# Designing a minibinder for ribosomal protein bS16

The target is bacterial small ribosomal subunit protein bS16.

Target sequence: MLVKIRLMRIGSKKNPFYRIVATDSRSPRDGKFLEILGHYDPRKKPHHVEINTDRVKDWISKGAQPTVRVGRLISELN

Starting binder: SEERRRIRRLMREVRRDKRRLDELKEKDEPTEEDVEEVREILARLEKIWAIIYKAGPGYAEELAEIIDVEDKLSDLLDRFKERVRELRAQ

The two are predicted to dock like this:
């Protein structure tokens, strides 16, 4: 099982809001997830990012792969 | 306004890249050149995303559309890299 760390959209079309989740790479994009790792609100300026970094690090150490957008969000924390 | 016209032009580029993604994802035997093309599209989308983000909070729909295309390209990039590796091992 390859785990991805990706954005899951939970807002509406005009009000996007995202959870950051660990999910099975074979699951549908809006399907069930393994763990909620944070949230991302692009409606704010600066955009609002909350990430449980300890949990993200643990998943990555087990081979989880963040998507490109999630990778950039993680890099902005530093 | 001039800003909205610029944003509209940028979003036409995003949708062109989406159509290219739809074409690329049908490949069963991608090459290293295909991997590089996906990387180039991702880089272009990040630049567009940054421009639209700076324009203000009124463009959240556009940002979300870009994120959707990026996520699909990220998945495709991972698949292409794995497939190229498999083909080389044959």
């Amino acid at each position: 099982m390859l785990v991805k760390i990706r954005l899951m959209r939970i807002g509406s079309k005009k009000n996007p809001f995202y959870r950051i989740v660990a999910t099975d790479s074979r699951s549908p994009r809006d399907g069930k997830f393994l763990e909620i790792l944070g949230h991302y609100d692009p409606r704010k300026k600066p955009h609002h990012v909350e990430i449980n970094t300890d949990r993200v690090k643990d998943w990555i150490s087990k081979g989880a792969q963040p998507t490109v957008r999630v990778g950039r969000l993680i890099s902005e924390l530093n | 306004s001039e800003e909205r016209r610029r944003i509209r032009r940028l979003m036409r580029e995003v949708r062109r890249d989406k159509r290219r993604l739809d074409e690329l994802k049908e490949k069963d035997e991608p090459t290293e050149e295909d991997v590089e093309e996906v990387r180039e599209i991702l880089a272009r989308l990040e630049k567009i995303w940054a421009i639209i983000y700076k324009a203000g909070p009124g463009y959240a729909e556009e940002l979300a559309e870009i994120i959707d295309v990026e996520d699909k390209l990220s998945d495709l990039l991972d698949r292409f890299k794995e497939r190229v590796r498999e083909l080389r091992a044959q």

Every structure and binding outcome here is computed, and none has been measured.

## Around the target's Val68, Arg69 and Arg72

Does editing the binder's Ser74 to Asp bring stronger predicted binding than the starting design has?

Prediction: Yes, and this design becomes the current lead. Like serine, Asp74 in helix 3 rests against the target's Thr67 and Val68 and hydrogen-bonds to the Val68 backbone. The binder's Asp75 loses its salt bridge to target Lys4. These contacts don't explain the gain, though added negative charge may suit this basic surface.

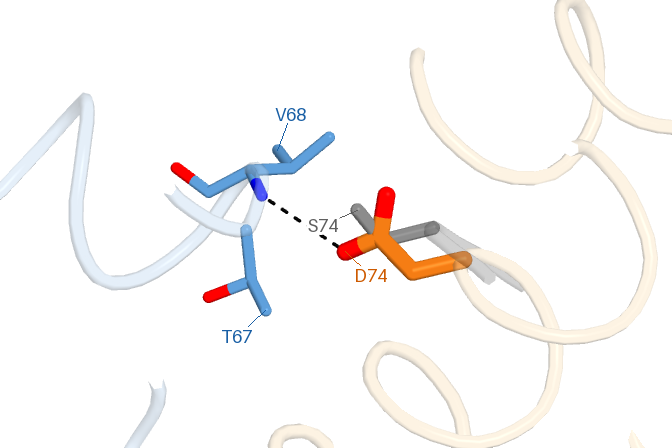
Ser74 to Asp beside target Thr67 and Val68, with the old side chain gray, the new one orange and target residues blue. In every panel, a dashed line is a polar contact in that particular model; the description keeps to bonds found in a majority of the models.

How should Glu46 to Lys rank against the current lead?

Prediction: Far below it. Glu46, in the binder's helix 2, forms salt bridges with the target's Arg69 and Arg72. Lysine still touches Arg72 but brings a like charge close to it, so attraction probably turns into repulsion.

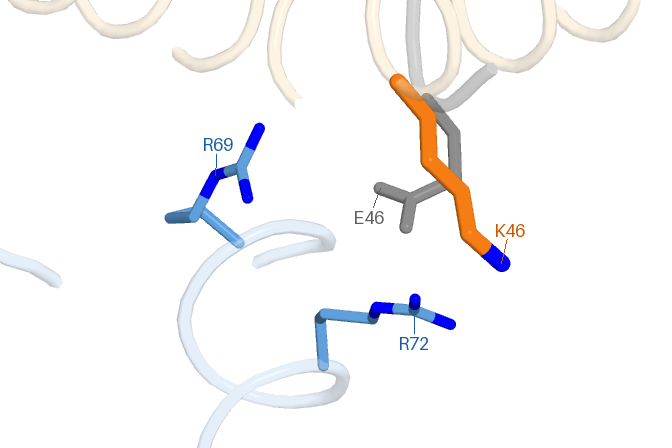
Glu46 to Lys beside target Arg69 and Arg72.

Is predicted binding lost with Glu46 to Met and Tyr53 to Lys together?

Prediction: No, it improves, and both edits are carried forward. Met46 gives up the arginine salt bridges for a nonpolar contact with target Val68. Further along helix 2, Lys53 keeps tyrosine's contact with target His47 and adds a salt bridge to Glu76. Neither edit can be credited alone, but position 46 evidently need not be acidic in this combination.

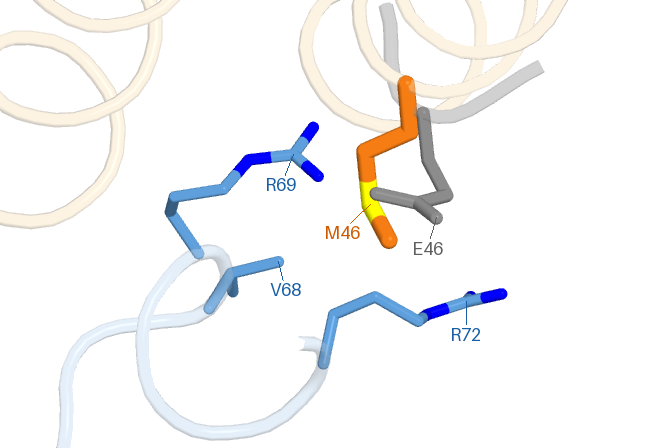
Glu46 to Met beside target Val68, Arg69 and Arg72.

## Along the binder's helix 3

Does Glu61 to Arg strengthen predicted binding over the current lead?

Prediction: No, the two are about level, and Glu61 stays. Arginine still lies against the target's loop residue Lys14 but cannot keep the salt bridge to it. Elsewhere, binder Met46 gains contact with target Arg72, while binder Pro57 leaves target Arg43. Tolerance of a charge reversal suggests that this bridge contributes little.

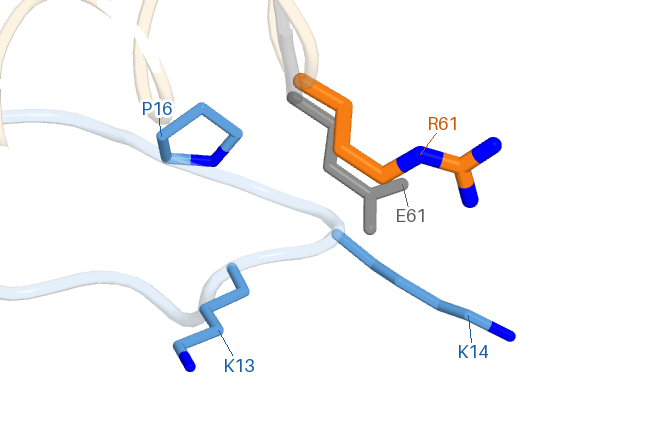
Glu61 to Arg beside target Lys13, Lys14 and Pro16.

Where does Glu70 to Ser rank relative to the current lead?

Prediction: Far below it. The binder's Glu70 makes a salt bridge with target Arg69. Serine still touches and hydrogen-bonds to that arginine, and binder Leu45 and Met46 gain contacts with it as Ile67 loses its own. Neutral contacts appear to be a poor substitute for the charge pair.

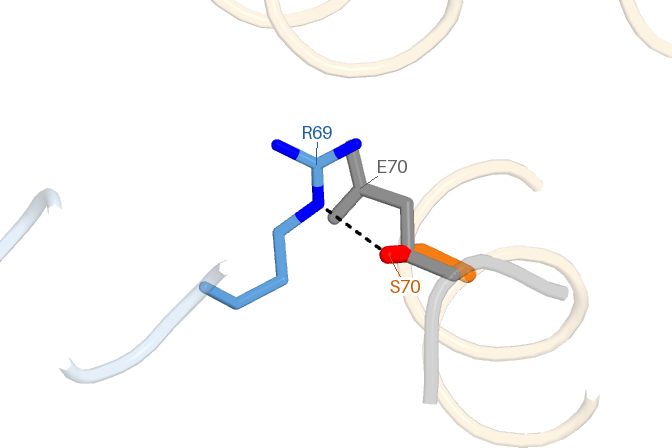
Glu70 to Ser beside target Arg69.

Is any predicted binding lost with Ile67 to Leu?

Prediction: Yes, binding declines. Both side chains nestle against the target's Leu7, Tyr18 and Arg69. Elsewhere, binder Pro57 and Ala60 lose target Arg43, while binder Met46 and Asp68 gain contacts. The cause is unclear, though isoleucine's branching near the backbone may fit this spot better.

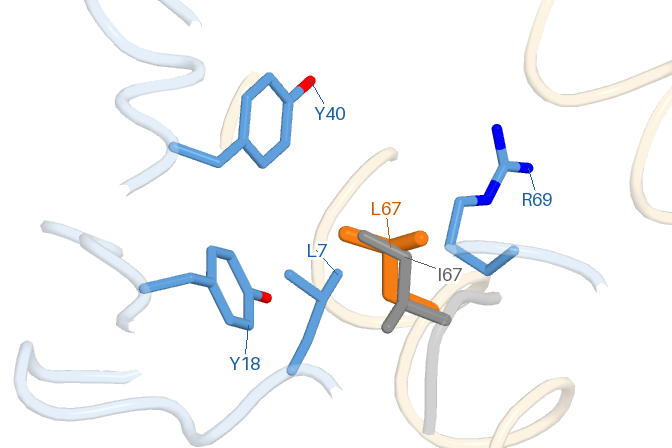
Ile67 to Leu among target Leu7, Tyr18, Tyr40 and Arg69.

Does Lys72 to Glu give stronger predicted binding than the current lead?

Prediction: No, it is about the same, and the edit is dropped. Either residue only grazes the target's Arg29, probably too lightly for charge to matter. A new salt bridge between binder Asp68 and target Arg9 brings no evident benefit.

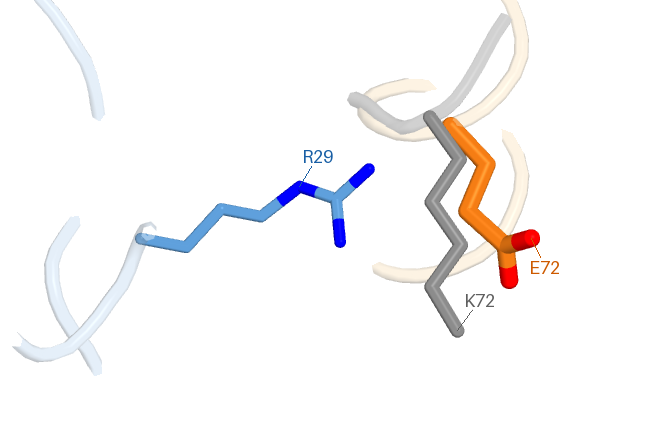
Lys72 to Glu near target Arg29.

## Across the binder's helices 2 and 3

How should Lys53 to His with Asp78 to Trp rank against the current lead?

Prediction: Below it. His53 touches and hydrogen-bonds to target His47 but loses the salt bridge to Glu76. Trp78 trades a salt bridge with target Lys4 for contact with Leu2, and binder Asp75 pairs with Lys4 instead. Either lost charge pair could account for the decline.

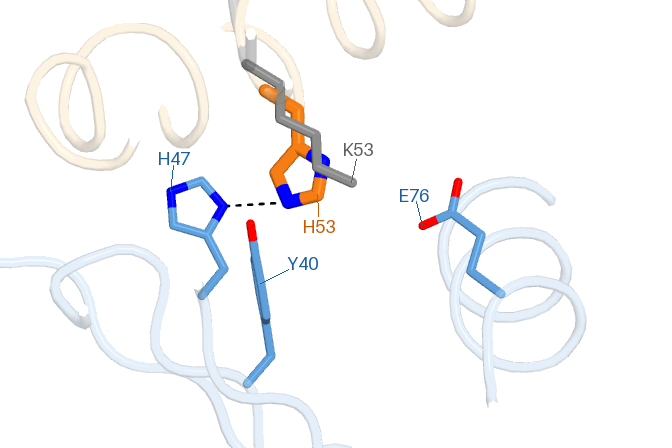
Lys53 to His near target Tyr40, His47 and Glu76.

Is predicted binding lost with Leu42 to Asp and Glu61 to Leu?

Prediction: Yes, by a large margin. Leu42 in helix 2 sits against the target's Val68, which aspartate hardly reaches. Leu61 loses the salt bridge to target Lys14 but touches both Lys14 and Pro16, while binder Ala60 and Ile67 lose contacts. Since position 61 tolerates arginine, the likelier cause is replacing a hydrophobic partner of Val68 with a charge, though neither edit is tested alone.

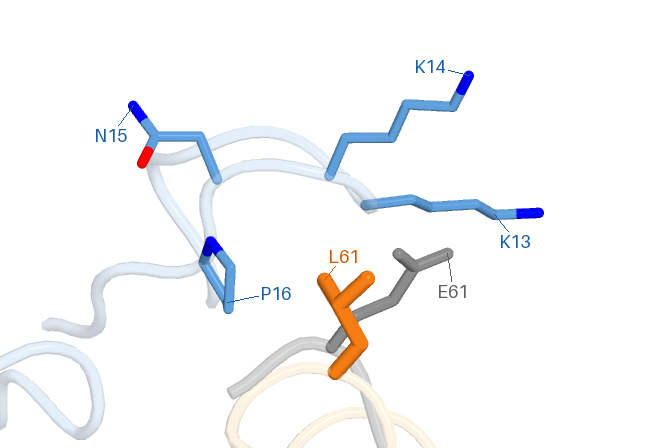
Glu61 to Leu beside target Lys13, Lys14, Asn15 and Pro16.

Does Trp49 to Phe bring stronger predicted binding than the current lead?

Prediction: Yes, and this design takes over as the lead. Tryptophan in helix 2 touches the target's Tyr40, His47 and Arg69, whereas phenylalanine keeps only Arg69. Meanwhile, binder Asp68 gains a salt bridge to target Arg29. The smaller ring may let the helices settle more comfortably, which would outweigh the contact given up.

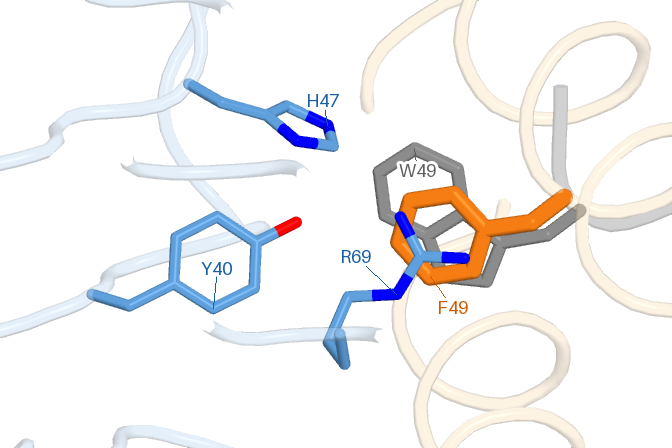
Trp49 to Phe near target Tyr40, His47 and Arg69.

## The target's Lys4 and Thr67, and the loops at Pro16 and Arg43

Where does Asp74 to His rank against the current lead?

Prediction: Far below it. In the current lead, Asp74 forms a salt bridge with target Lys4, touches Thr67 and hydrogen-bonds to the Val68 backbone. Histidine touches Lys4 and Thr67 and hydrogen-bonds to Lys4, but loses both the charge pair and the backbone bond. Binder Asp68 also loses its bridge to target Arg29. The site seems to favor a compact, negatively charged group.

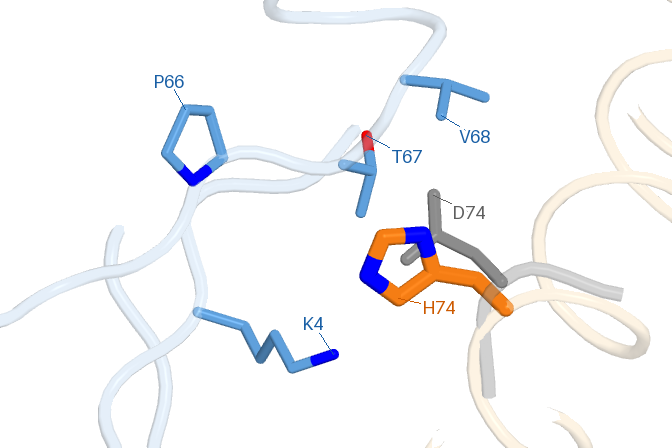
Asp74 to His beside target Lys4, Pro66, Thr67 and Val68.

Is predicted binding lost with Leu63 to Tyr and Asp71 to Arg?

Prediction: Yes, it falls sharply, and the binder cannot be placed reliably. In the current lead, these helix 3 residues sit just within reach of the target, Leu63 near Pro42 and His47, and Asp71 near Arg6, Leu7 and Thr67. Larger side chains may crowd the interface, and Arg71 might repel Arg6, but the two edits cannot be separated.

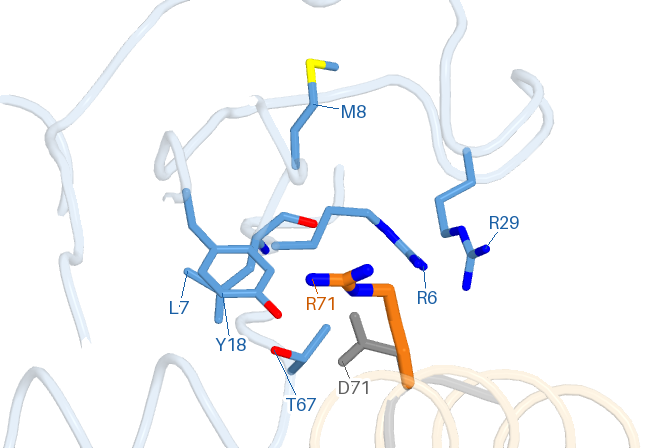
Asp71 to Arg, laid onto the earlier design's pose, near target Arg6, Leu7, Tyr18, Arg29 and Thr67.

Does Asp74 to Trp strengthen predicted binding over the current lead?

Prediction: No, binding weakens greatly. The model yields no dependable arrangement of the complex, so new contacts cannot be read. A bulky, uncharged ring cannot reproduce aspartate's salt bridge to target Lys4 and may not fit beside Thr67 and Val68.

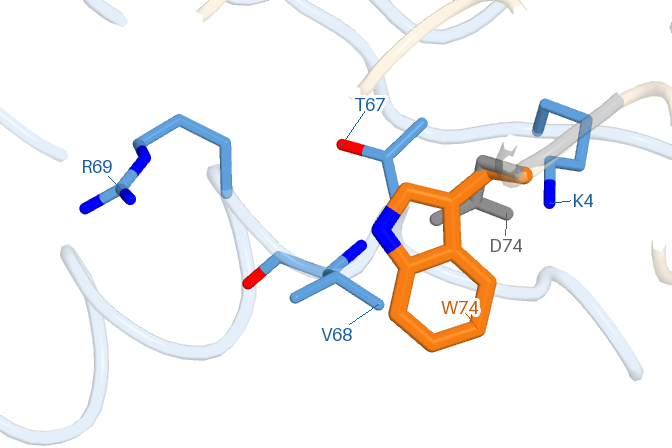
Asp74 to Trp, laid onto the earlier design's pose, near target Lys4, Thr67, Val68 and Arg69.

How should Glu61 to Asp with Ala64 to Met rank against the current lead?

Prediction: About level, so neither edit is kept. The shorter Asp61 loses steady contact with target Lys14. Met64 extends beyond alanine's partner, target Pro16, to reach Arg9, Tyr18 and Pro42, while binder Ala60 loses Pro16. The changes may offset each other, or both may matter little.

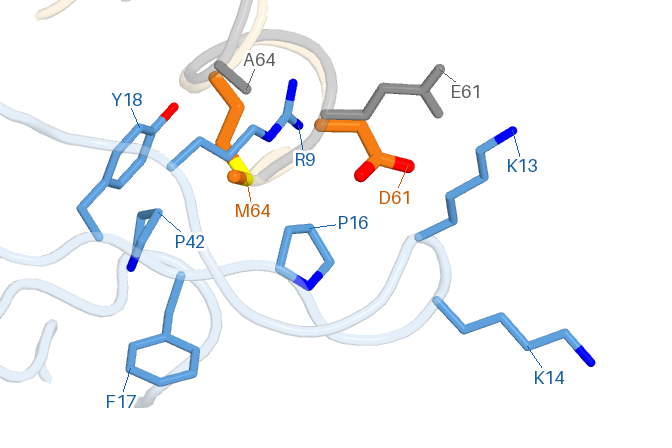
Ala64 to Met and Glu61 to Asp near target Arg9, Lys14, Pro16, Tyr18 and Pro42.

Is predicted binding lost with Glu61 to Asp and Asp74 to Met?

Prediction: Yes, severely, and the binder's position becomes uncertain. Asp61 is tolerated alongside Met64, so suspicion falls on Met74, although it is not tested alone. Methionine has no charge to offer target Lys4 and is a poor hydrogen-bond partner for the Val68 backbone.

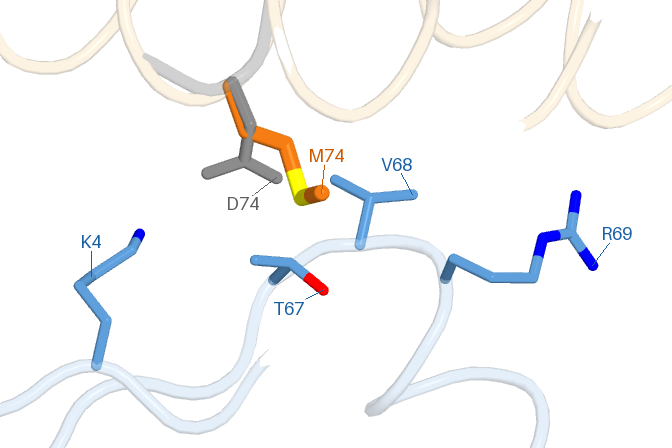
Asp74 to Met, laid onto the earlier design's pose, near target Lys4, Thr67, Val68 and Arg69.

Does Ala60 to Met give stronger predicted binding than the current lead?

Prediction: No, it roughly matches the lead, and Ala60 stays. Methionine in helix 3 keeps alanine's contacts with target Pro16 and Arg43 but loses Pro42. Binder Ala64 and Glu65 gain target Lys13, and Met46 gains Arg69, while binder Leu42 and Pro57 lose their partners. The extra bulk seems only to redistribute contact.

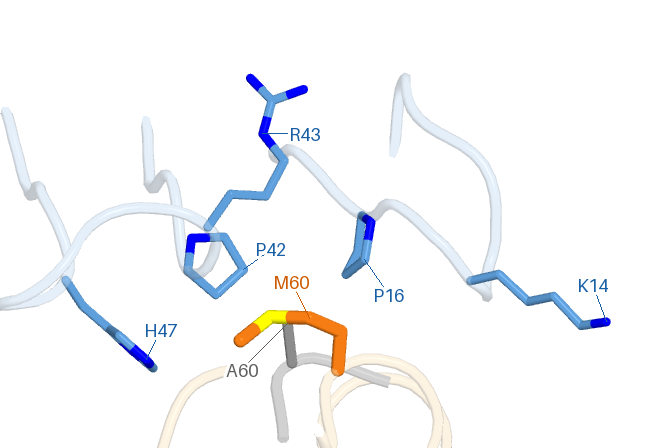
Ala60 to Met near target Lys14, Pro16, Pro42, Arg43 and His47.

Where does Asp74 to Ser rank against the current lead?

Prediction: Below it. Serine only brushes the target's Lys4, Thr67 and Val68, losing the salt bridge and backbone hydrogen bond. Binder Asp75 pairs with Lys4, apparently without making up the loss. The drop is milder than with histidine or tryptophan, suggesting that both charge and size matter here.

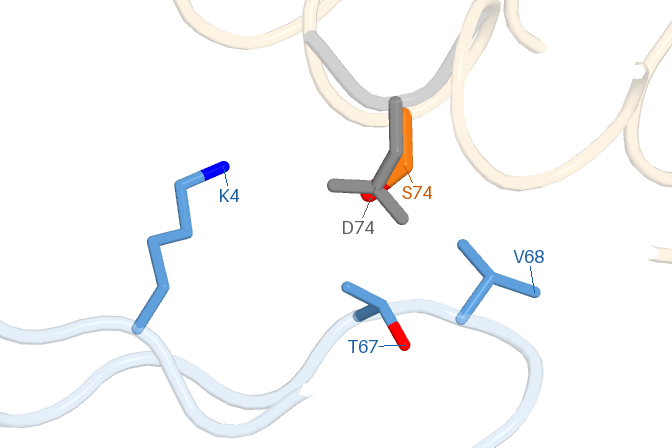
Asp74 to Ser beside target Lys4, Thr67 and Val68.

## What bS16 wants from a binder

The best design carries Glu46 to Met, Trp49 to Phe, Tyr53 to Lys and Ser74 to Asp. Its predicted binding is far better than the starting design's, and its interface is modelled with confidence.

Final binder: SEERRRIRRLMREVRRDKRRLDELKEKDEPTEEDVEEVREILARLMKIFAIIKKAGPGYAEELAEIIDVEDKLDDLLDRFKERVRELRAQ

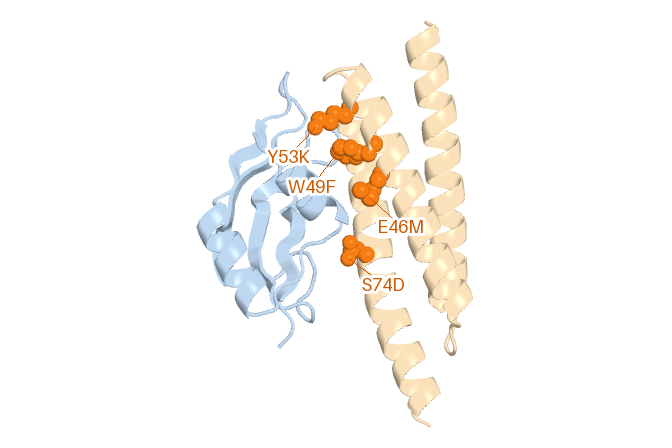
The whole final complex, with the target pale blue, the binder pale orange and side chains that differ from the start as orange spheres.

The predictions favor acidic residues on helix 3 facing the target's basic side chains. The clearest cases are binder Glu70, paired with target Arg69, and Asp74, which engages target Lys4 and the Val68 backbone. Binder Asp68, Asp75 and Asp78 add salt bridges to target Arg29, Arg6 and Lys4, respectively, though their individual worth is untested.

Among nonpolar contacts, the predictions prefer isoleucine to leucine at binder position 67, against target Leu7 and Tyr18, and phenylalanine to tryptophan at 49, against target Arg69. They also favor binder Leu42 and Met46 against target Val68, and Lys53 opposite target Glu76, although that evidence comes from paired edits. Binder positions 60, 61, 64 and 72 appear tolerant, with no gain from the changes tried.

The predictions argue against lysine at binder position 46, removing the charge at 70, and bulky or uncharged residues at 74. They also disfavor, less specifically, the paired edits that put a charge at 42 or enlarge 63 and 71. Overall, they reward well-placed charge and good fit more than added contact.